Fitting a nanobody to the 10 kDa chaperonin

This site on the 10 kDa chaperonin mixes two kinds of chemistry: strands bearing valines and tyrosines, and a loop in which charged and nonpolar residues sit side by side. A binder has to cover such a surface closely while compensating for any polar group it pulls away from water.

Target sequence: MKAIGNNIIITPEKVTSEKTKGGLLLVKKDREDIRYTKATIDSVSDDIKGLNKGDQIYYDRHAGNIIEIDKQHFTIIKTQDIVVVL

Starting nanobody (VHH): QVQLQESGGGLVQAGSSLRLACAATGSSIINYNVGWYRQAPGKQRGMVAIITSGGGTLYADSVKGRFTISRDNAKNTVYLQMNSLKPEDTATYYCHAIRFPPEGGHIVLVQYWGQGTQVTVSS

The two are predicted to dock like this:
């Protein structure tokens, strides 16, 4: 799978389930108040220099479109949506 | 070309405040995302705070509510106000600026790092 133009295909960081001190299992919800989210680059266009598959980023979660490929969901963003490259 | 110079570090007691400044020269940083990163000996460099060109902010969980990042585009400078400092905040603090301009039919990652300023917080 290969991104084209200024598009970047990413996988946002998974929600992690953890127990609290009270023993309850909490799932970190998709939080609407978190604007910037960590993600891993899955595919980056050859037209973009300085980014590679596997790079970790923070991006503007208000941006991007979700696509389904082979029963998996991916997010497509543009370079302008990236706020940090780790 | 952009050169970044950090200032404002020092040795302080826990509970104190410091204000770091990242002054840019050479070109305006108005269109850059600018951030502070820190590295303690034996640790990897970690994100502390970022301010986007549009004014949006992002903080590491360990500093939320204590640190405030701001920018003064007229002075070409980004600040990190650090309140309620803890010994765990001891590190070299680096300024970083990043953007993705078009160049020759491509979009190119452009980034700059400062030299760092030491912050030491004693108990």
């Amino acid at each position: 799978m290969k991104a084209i133009g200024n598009n970047i295909i990413i996988t946002p960081e998974k929600v992690t389930s953890e127990k609290t001190k009270g023993g309850l299992l909490l799932v970190k919800k998709d939080r609407e108040d978190i604007r910037y989210t960590k993600a891993t680059i899955d595919s980056v266009s050859d037209d973009i220099k300085g980014l590679n598959k596997g790079d970790q980023i923070y991006y503007d979660r208000h941006a991007g479109n979700i696509i389904e490929i082979d029963k998996q969901h991916f997010t497509i963003i543009k370079t302008q949506d990236i706020v940090v490259v780790l | 070309q952009v050169q970044l110079q950090e200032s404002g570090g020092g040795l302080v007691q826990a509970g104190s405040s410091l204000r770091l400044a990242c002054a840019a020269t050479g070109s305006s940083i108005i269109n850059y995302n600018v951030g502070w990163y820190r590295q303690a000996p034996g640790k990897q460099r970690g994100m502390v705070a970022i301010i986007t060109s549009g004014g949006g902010t992002l903080y590491a969980d360990s500093v939320k509510g204590r640190f405030t990042i701001s920018r003064d585009n007229a002075k070409n400078t980004v600040y990190l106000q650090m309140n309620s400092l803890k010994p765990e905040d001891t590190a070299t603090y680096y300024c970083h600026a990043i953007r993705f301009p078009p160049e020759g039919g491509h979009i190119v990652l452009v980034q700059y790092w400062g030299q760092g300023t030491q912050v030491t917080v004693s108990s």

Nothing here was measured, and every structure and binding outcome came from computation. Residues are numbered sequentially along each chain, without an antibody numbering scheme. A script chose the replacements and applied them to the best design so far, called the incumbent.

1. P101V changed a proline in the binder's CDR3. Its contacts were unknown, because the starting design could not be placed reliably on the target. The model expected binding to rise, and the variant became the incumbent. Val101 made no consistent target contact, so direct packing did not explain the gain. Removing proline's backbone constraint may have let the loop settle differently.

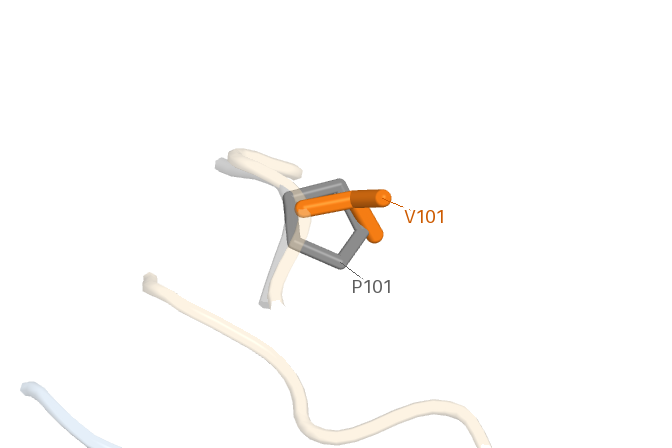
P101V, with the old side chain gray and the new one orange; target residues, blue in other close-ups, are too distant to appear. Here and below, any dashes link polar atoms that lie close in one sampled model; a bond that most other predictions lack is treated as absent in the text.

2. F100E replaced a CDR3 phenylalanine that rested against the target's Leu51, Thr79 and Ile82. Affinity was predicted to decrease sharply, and Phe100 stayed. No dependable binding arrangement remained, probably because burying a carboxylate among mostly nonpolar neighbors is costly.

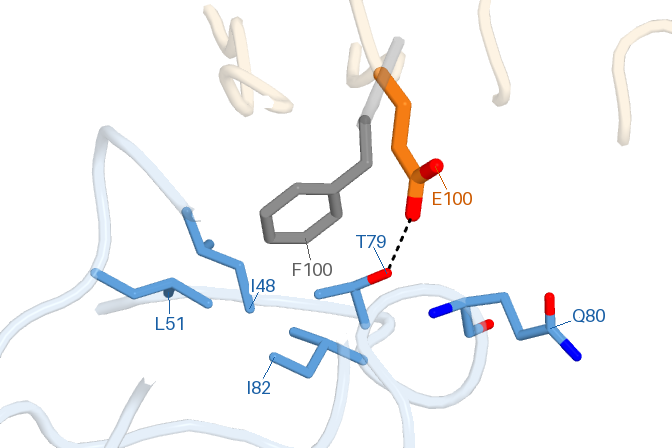
F100E with target residues Ile48, Leu51, Thr79, Gln80 and Ile82.

3. I98Q altered a CDR3 isoleucine that touched the target's Val85. Applied to the incumbent, it strongly favored predicted binding and was carried forward. Gln98 lay against both Val84 and Val85 and hydrogen-bonded to the Val85 backbone, although the binder's Phe100 lost contact with target Leu51. The new bond likely helped: even a strand of valines offers polar partners through its backbone.

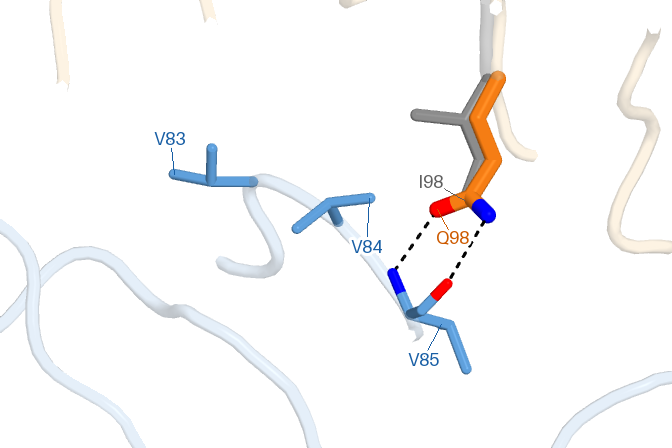
I98Q beside the target's Val83, Val84 and Val85.

4. L58D replaced a CDR2 leucine lying against the target's Tyr36 and Tyr58. The model expected binding to fall steeply, so the leucine was kept. The variant had no reliable placement. Short, charged aspartate was presumably a poor substitute for a hydrocarbon covering two aromatic rings.

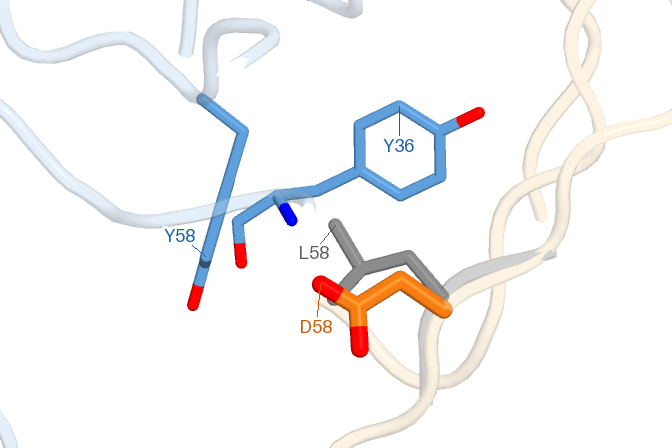
L58D laid onto the earlier design's pose, with target Tyr36 and Tyr58.

5. F100M changed the CDR3 ring that now contacted target Thr79, Ile82 and Val85. With this replacement, computed affinity decreased, and the incumbent stood. Met100 reached Leu51 and Thr79 but not Ile82 or Val85, and the binder's Ile50 lost target Val83. A flexible chain apparently filled this space less well than a flat ring.

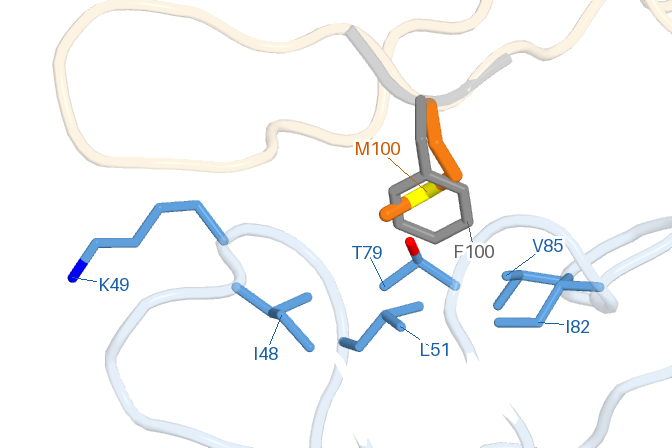
F100M among target Ile48, Lys49, Leu51, Thr79, Ile82 and Val85.

6. Q98Y replaced the CDR3 glutamine that touched target Val84 and Val85 and bonded to the latter's backbone. It heavily disfavored modelled binding and was dropped. No convincing complex emerged. The bulky ring probably could not fit where the slender amide had approached the strand.

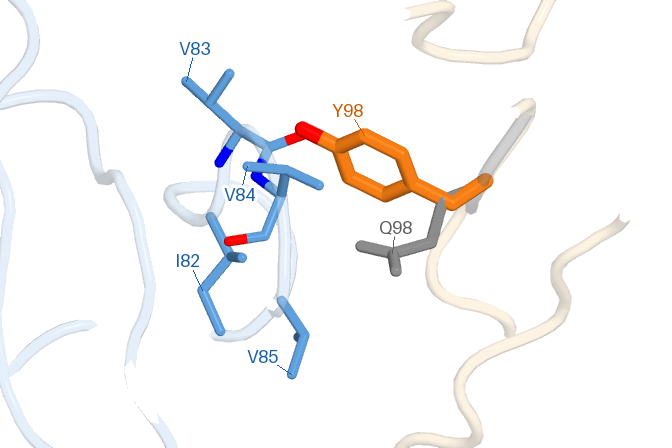
Q98Y overlaid on the earlier pose, with target Ile82 through Val85.

7. T52G removed a CDR2 side chain that leaned on target Val83. The model expected binding to fall, and Thr52 was retained. Gly52 only grazed Val83, and the binder's Ile50 also lost that contact. The threonine likely supplied packing and helped hold CDR2 against the strand.

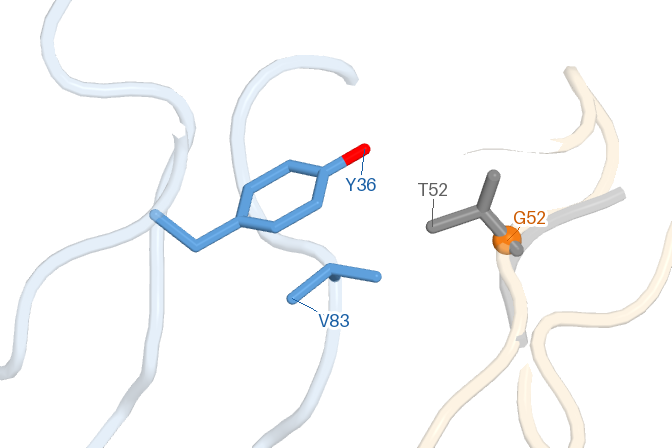
T52G near the target's Tyr36 and Val83.

8. F100Y and L109S came together in CDR3. Phe100 had contacted target Thr79, Ile82 and Val85, while Leu109 had touched Gly50 and Val85 and shared a backbone hydrogen bond with Lys49. Predicted affinity decreased greatly, and neither replacement was kept. The variant could not be placed with confidence. Both changes put hydroxyls at nonpolar contacts, a plausible cost, but their effects could not be separated.

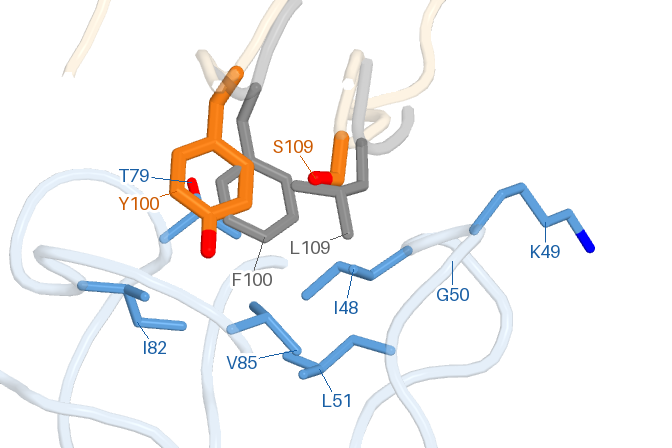
F100Y and L109S on the earlier pose, with target Ile48 through Leu51, Thr79, Ile82 and Val85.

9. G56N added a side chain to a CDR2 glycine that just brushed target Tyr36. It was roughly binding-neutral in the model, and the incumbent remained. Asn56 did pack against Tyr36, but the cost of partly desolvating its amide may have offset that contact.

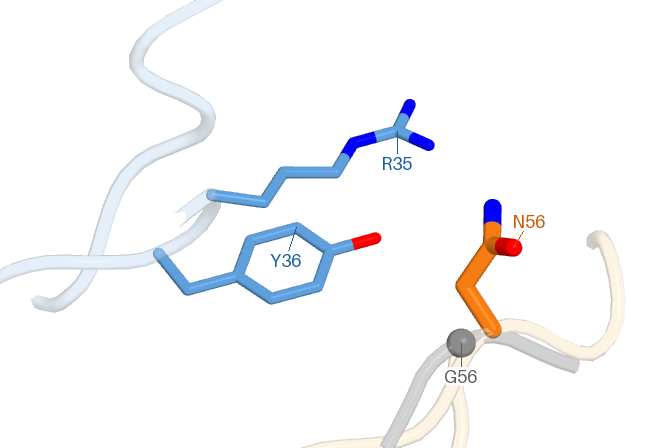
G56N with the target's Arg35 and Tyr36.

10. F100L exchanged the CDR3 ring next to target Thr79, Ile82 and Val85 for a branched chain. The model expected weaker binding, so Phe100 stayed. Leu100 kept Thr79 and Ile82 but missed Val85, and the binder's Ile50 lost target Val83. As with methionine, hydrophobicity seemed insufficient without the ring's size and shape.

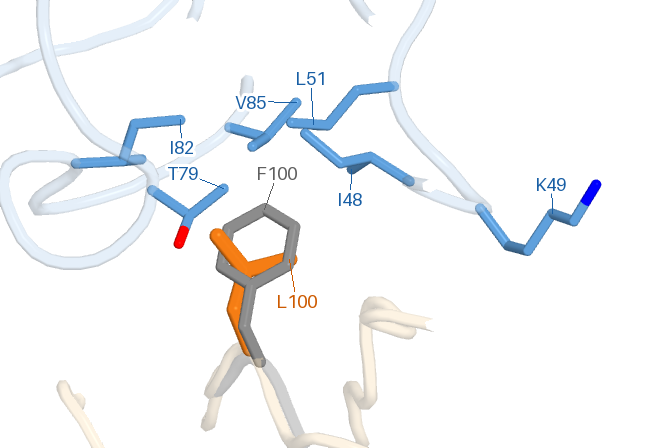
F100L among target Ile48, Lys49, Leu51, Thr79, Ile82 and Val85.

11. F100Q put an amide at the same CDR3 contact with target Thr79, Ile82 and Val85. Affinity was predicted to drop a long way, and the variant was discarded. It gave no trustworthy pose. Since neutral glutamine fared poorly, as glutamate had, polarity and loss of the ring were probably damaging even without a charge.

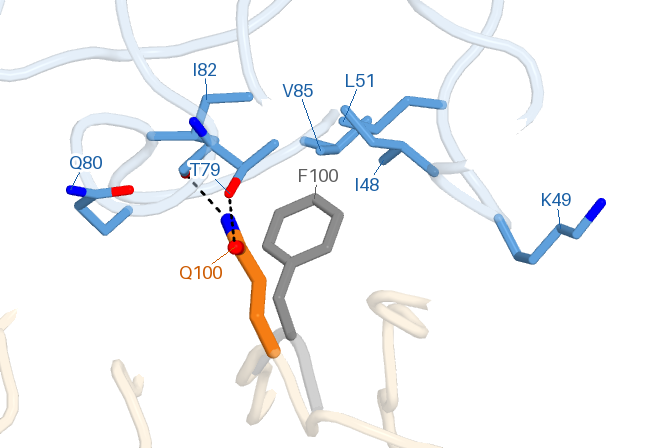
F100Q with target residues including Leu51, Thr79, Gln80, Ile82 and Val85.

12. I50F enlarged a CDR2 isoleucine seated on target Val83 and Val84. Applied to the incumbent, it strongly disfavored predicted binding and was not adopted. The model found no settled complex. The ring may have been too large for a spot where the two proteins already met closely.

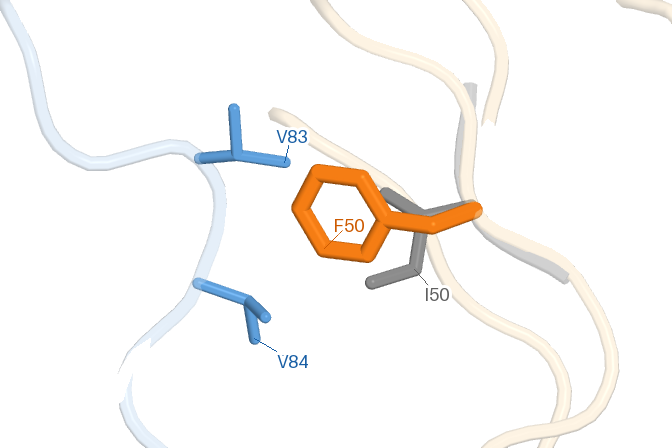
I50F superimposed on the earlier pose, with target Val83 and Val84.

13. H106L and I107Y changed neighbors in CDR3. His106 had touched target Lys49, while Ile107 had contacted Asn6 and Thr79 and formed backbone-to-backbone hydrogen bonds with Asp47 and Lys49. The model expected binding to rise, and both entered the incumbent. Those contacts all persisted, with Leu106 adding Asp47 and Tyr107 adding Ile48. The binder's Phe100 also gained target Ile48 and Leu51. Closer packing around the target loop was the likely benefit, though this variant alone could not apportion credit.

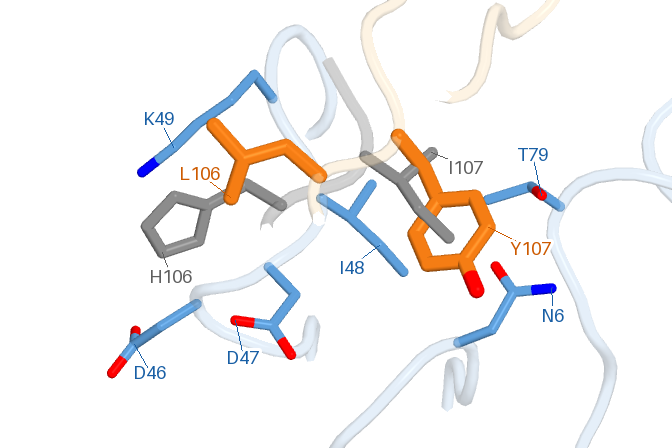
H106L and I107Y with target Asn6, Asp46 through Lys49, and Thr79.

14. T57I and Y107F were paired. Thr57 in CDR2 had skimmed target Tyr36, and Tyr107 in CDR3 had touched Asn6, Ile48 and Thr79 alongside its backbone bonds. Computed affinity decreased sharply, and the incumbent stood. Ile57 had no persistent contact, while Phe107 kept the bonds and Thr79 but lost Asn6 and Ile48. The tyrosine hydroxyl may have helped position the ring, but T57I could also have caused the drop.

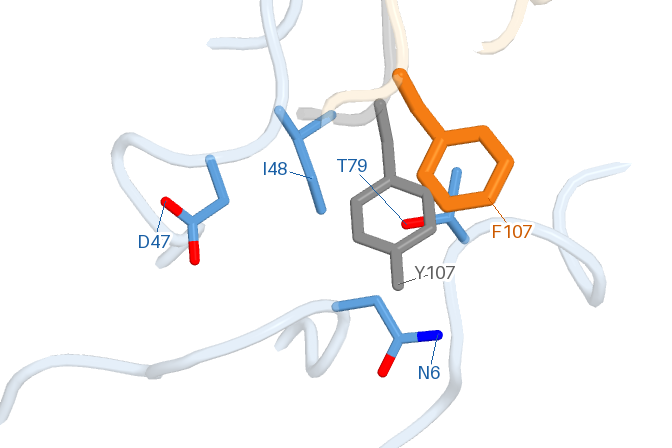
Y107F with target Asn6, Asp47, Ile48 and Thr79.

15. Y107I restored the original CDR3 residue where tyrosine touched target Asn6, Ile48 and Thr79, leaving Leu106 in place. It disfavored modelled binding, so Tyr107 stayed. Ile107 had the same partners and backbone bonds, but the binder's Phe100 lost target Ile48. This isolated a contribution from tyrosine, possibly through its support of neighboring packing.

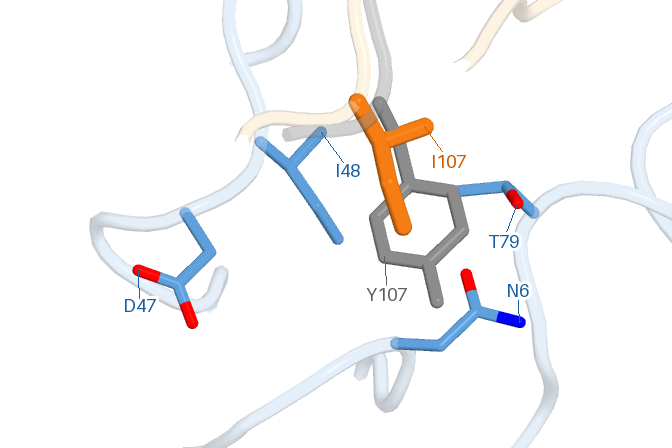
Y107I beside target Asn6, Asp47, Ile48 and Thr79.

16. Q98R replaced the CDR3 glutamine that lay on target Val84 and Val85 and bonded to the Val85 backbone. The model expected binding to fall steeply, and Gln98 was kept. No reliable pose survived. Arginine can donate hydrogen bonds, but its length and charge probably suited this close, valine-lined space poorly.

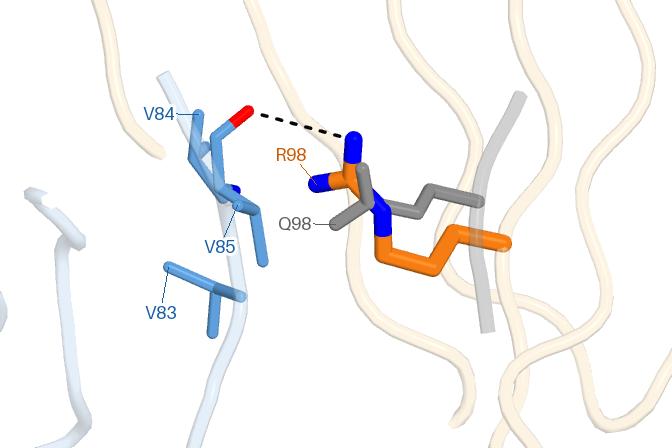
Q98R beside the target's Val83, Val84 and Val85.

The best design overall was variant 13, carrying I98Q, P101V, H106L and I107Y. Its predicted binding was far better than that of the start, with moderate confidence in the modelled interface.

Final sequence: QVQLQESGGGLVQAGSSLRLACAATGSSIINYNVGWYRQAPGKQRGMVAIITSGGGTLYADSVKGRFTISRDNAKNTVYLQMNSLKPEDTATYYCHAQRFVPEGGLYVLVQYWGQGTQVTVSS

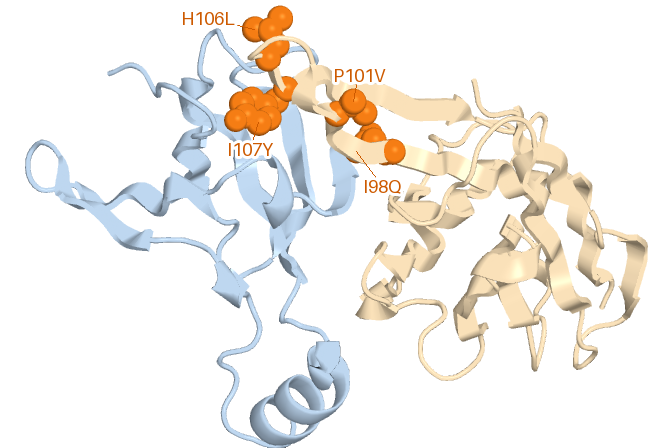
The final complex, with the target pale blue, the binder pale orange and side chains that differ from the start as orange spheres.

Against this target, the predictions favored closely fitted nonpolar packing combined with hydrogen bonds to the target's backbone. In the binder's CDR3, that meant phenylalanine at 100 among target Ile48, Leu51, Thr79, Ile82 and Val85, glutamine at 98 for the Val85 backbone, and tyrosine at 107. The backbones of binder Tyr107 and Leu109 paired with the target's Asp47 to Lys49 stretch, while valine was preferred over proline at 101 despite making no steady contact.

In CDR2, the predictions favored keeping Ile50 and Thr52 against the target's valine strand and Leu58 against its two tyrosines. The binder's Asn33 bonded to the backbone of target Ile82 and Val83, and framework Met47 touched target Tyr58, but neither was varied. The model disfavored the charged residues tried at binder positions 58, 98 and 100, aromatic bulk at 50 and 98, glycine at 52, and every tested departure from Phe100.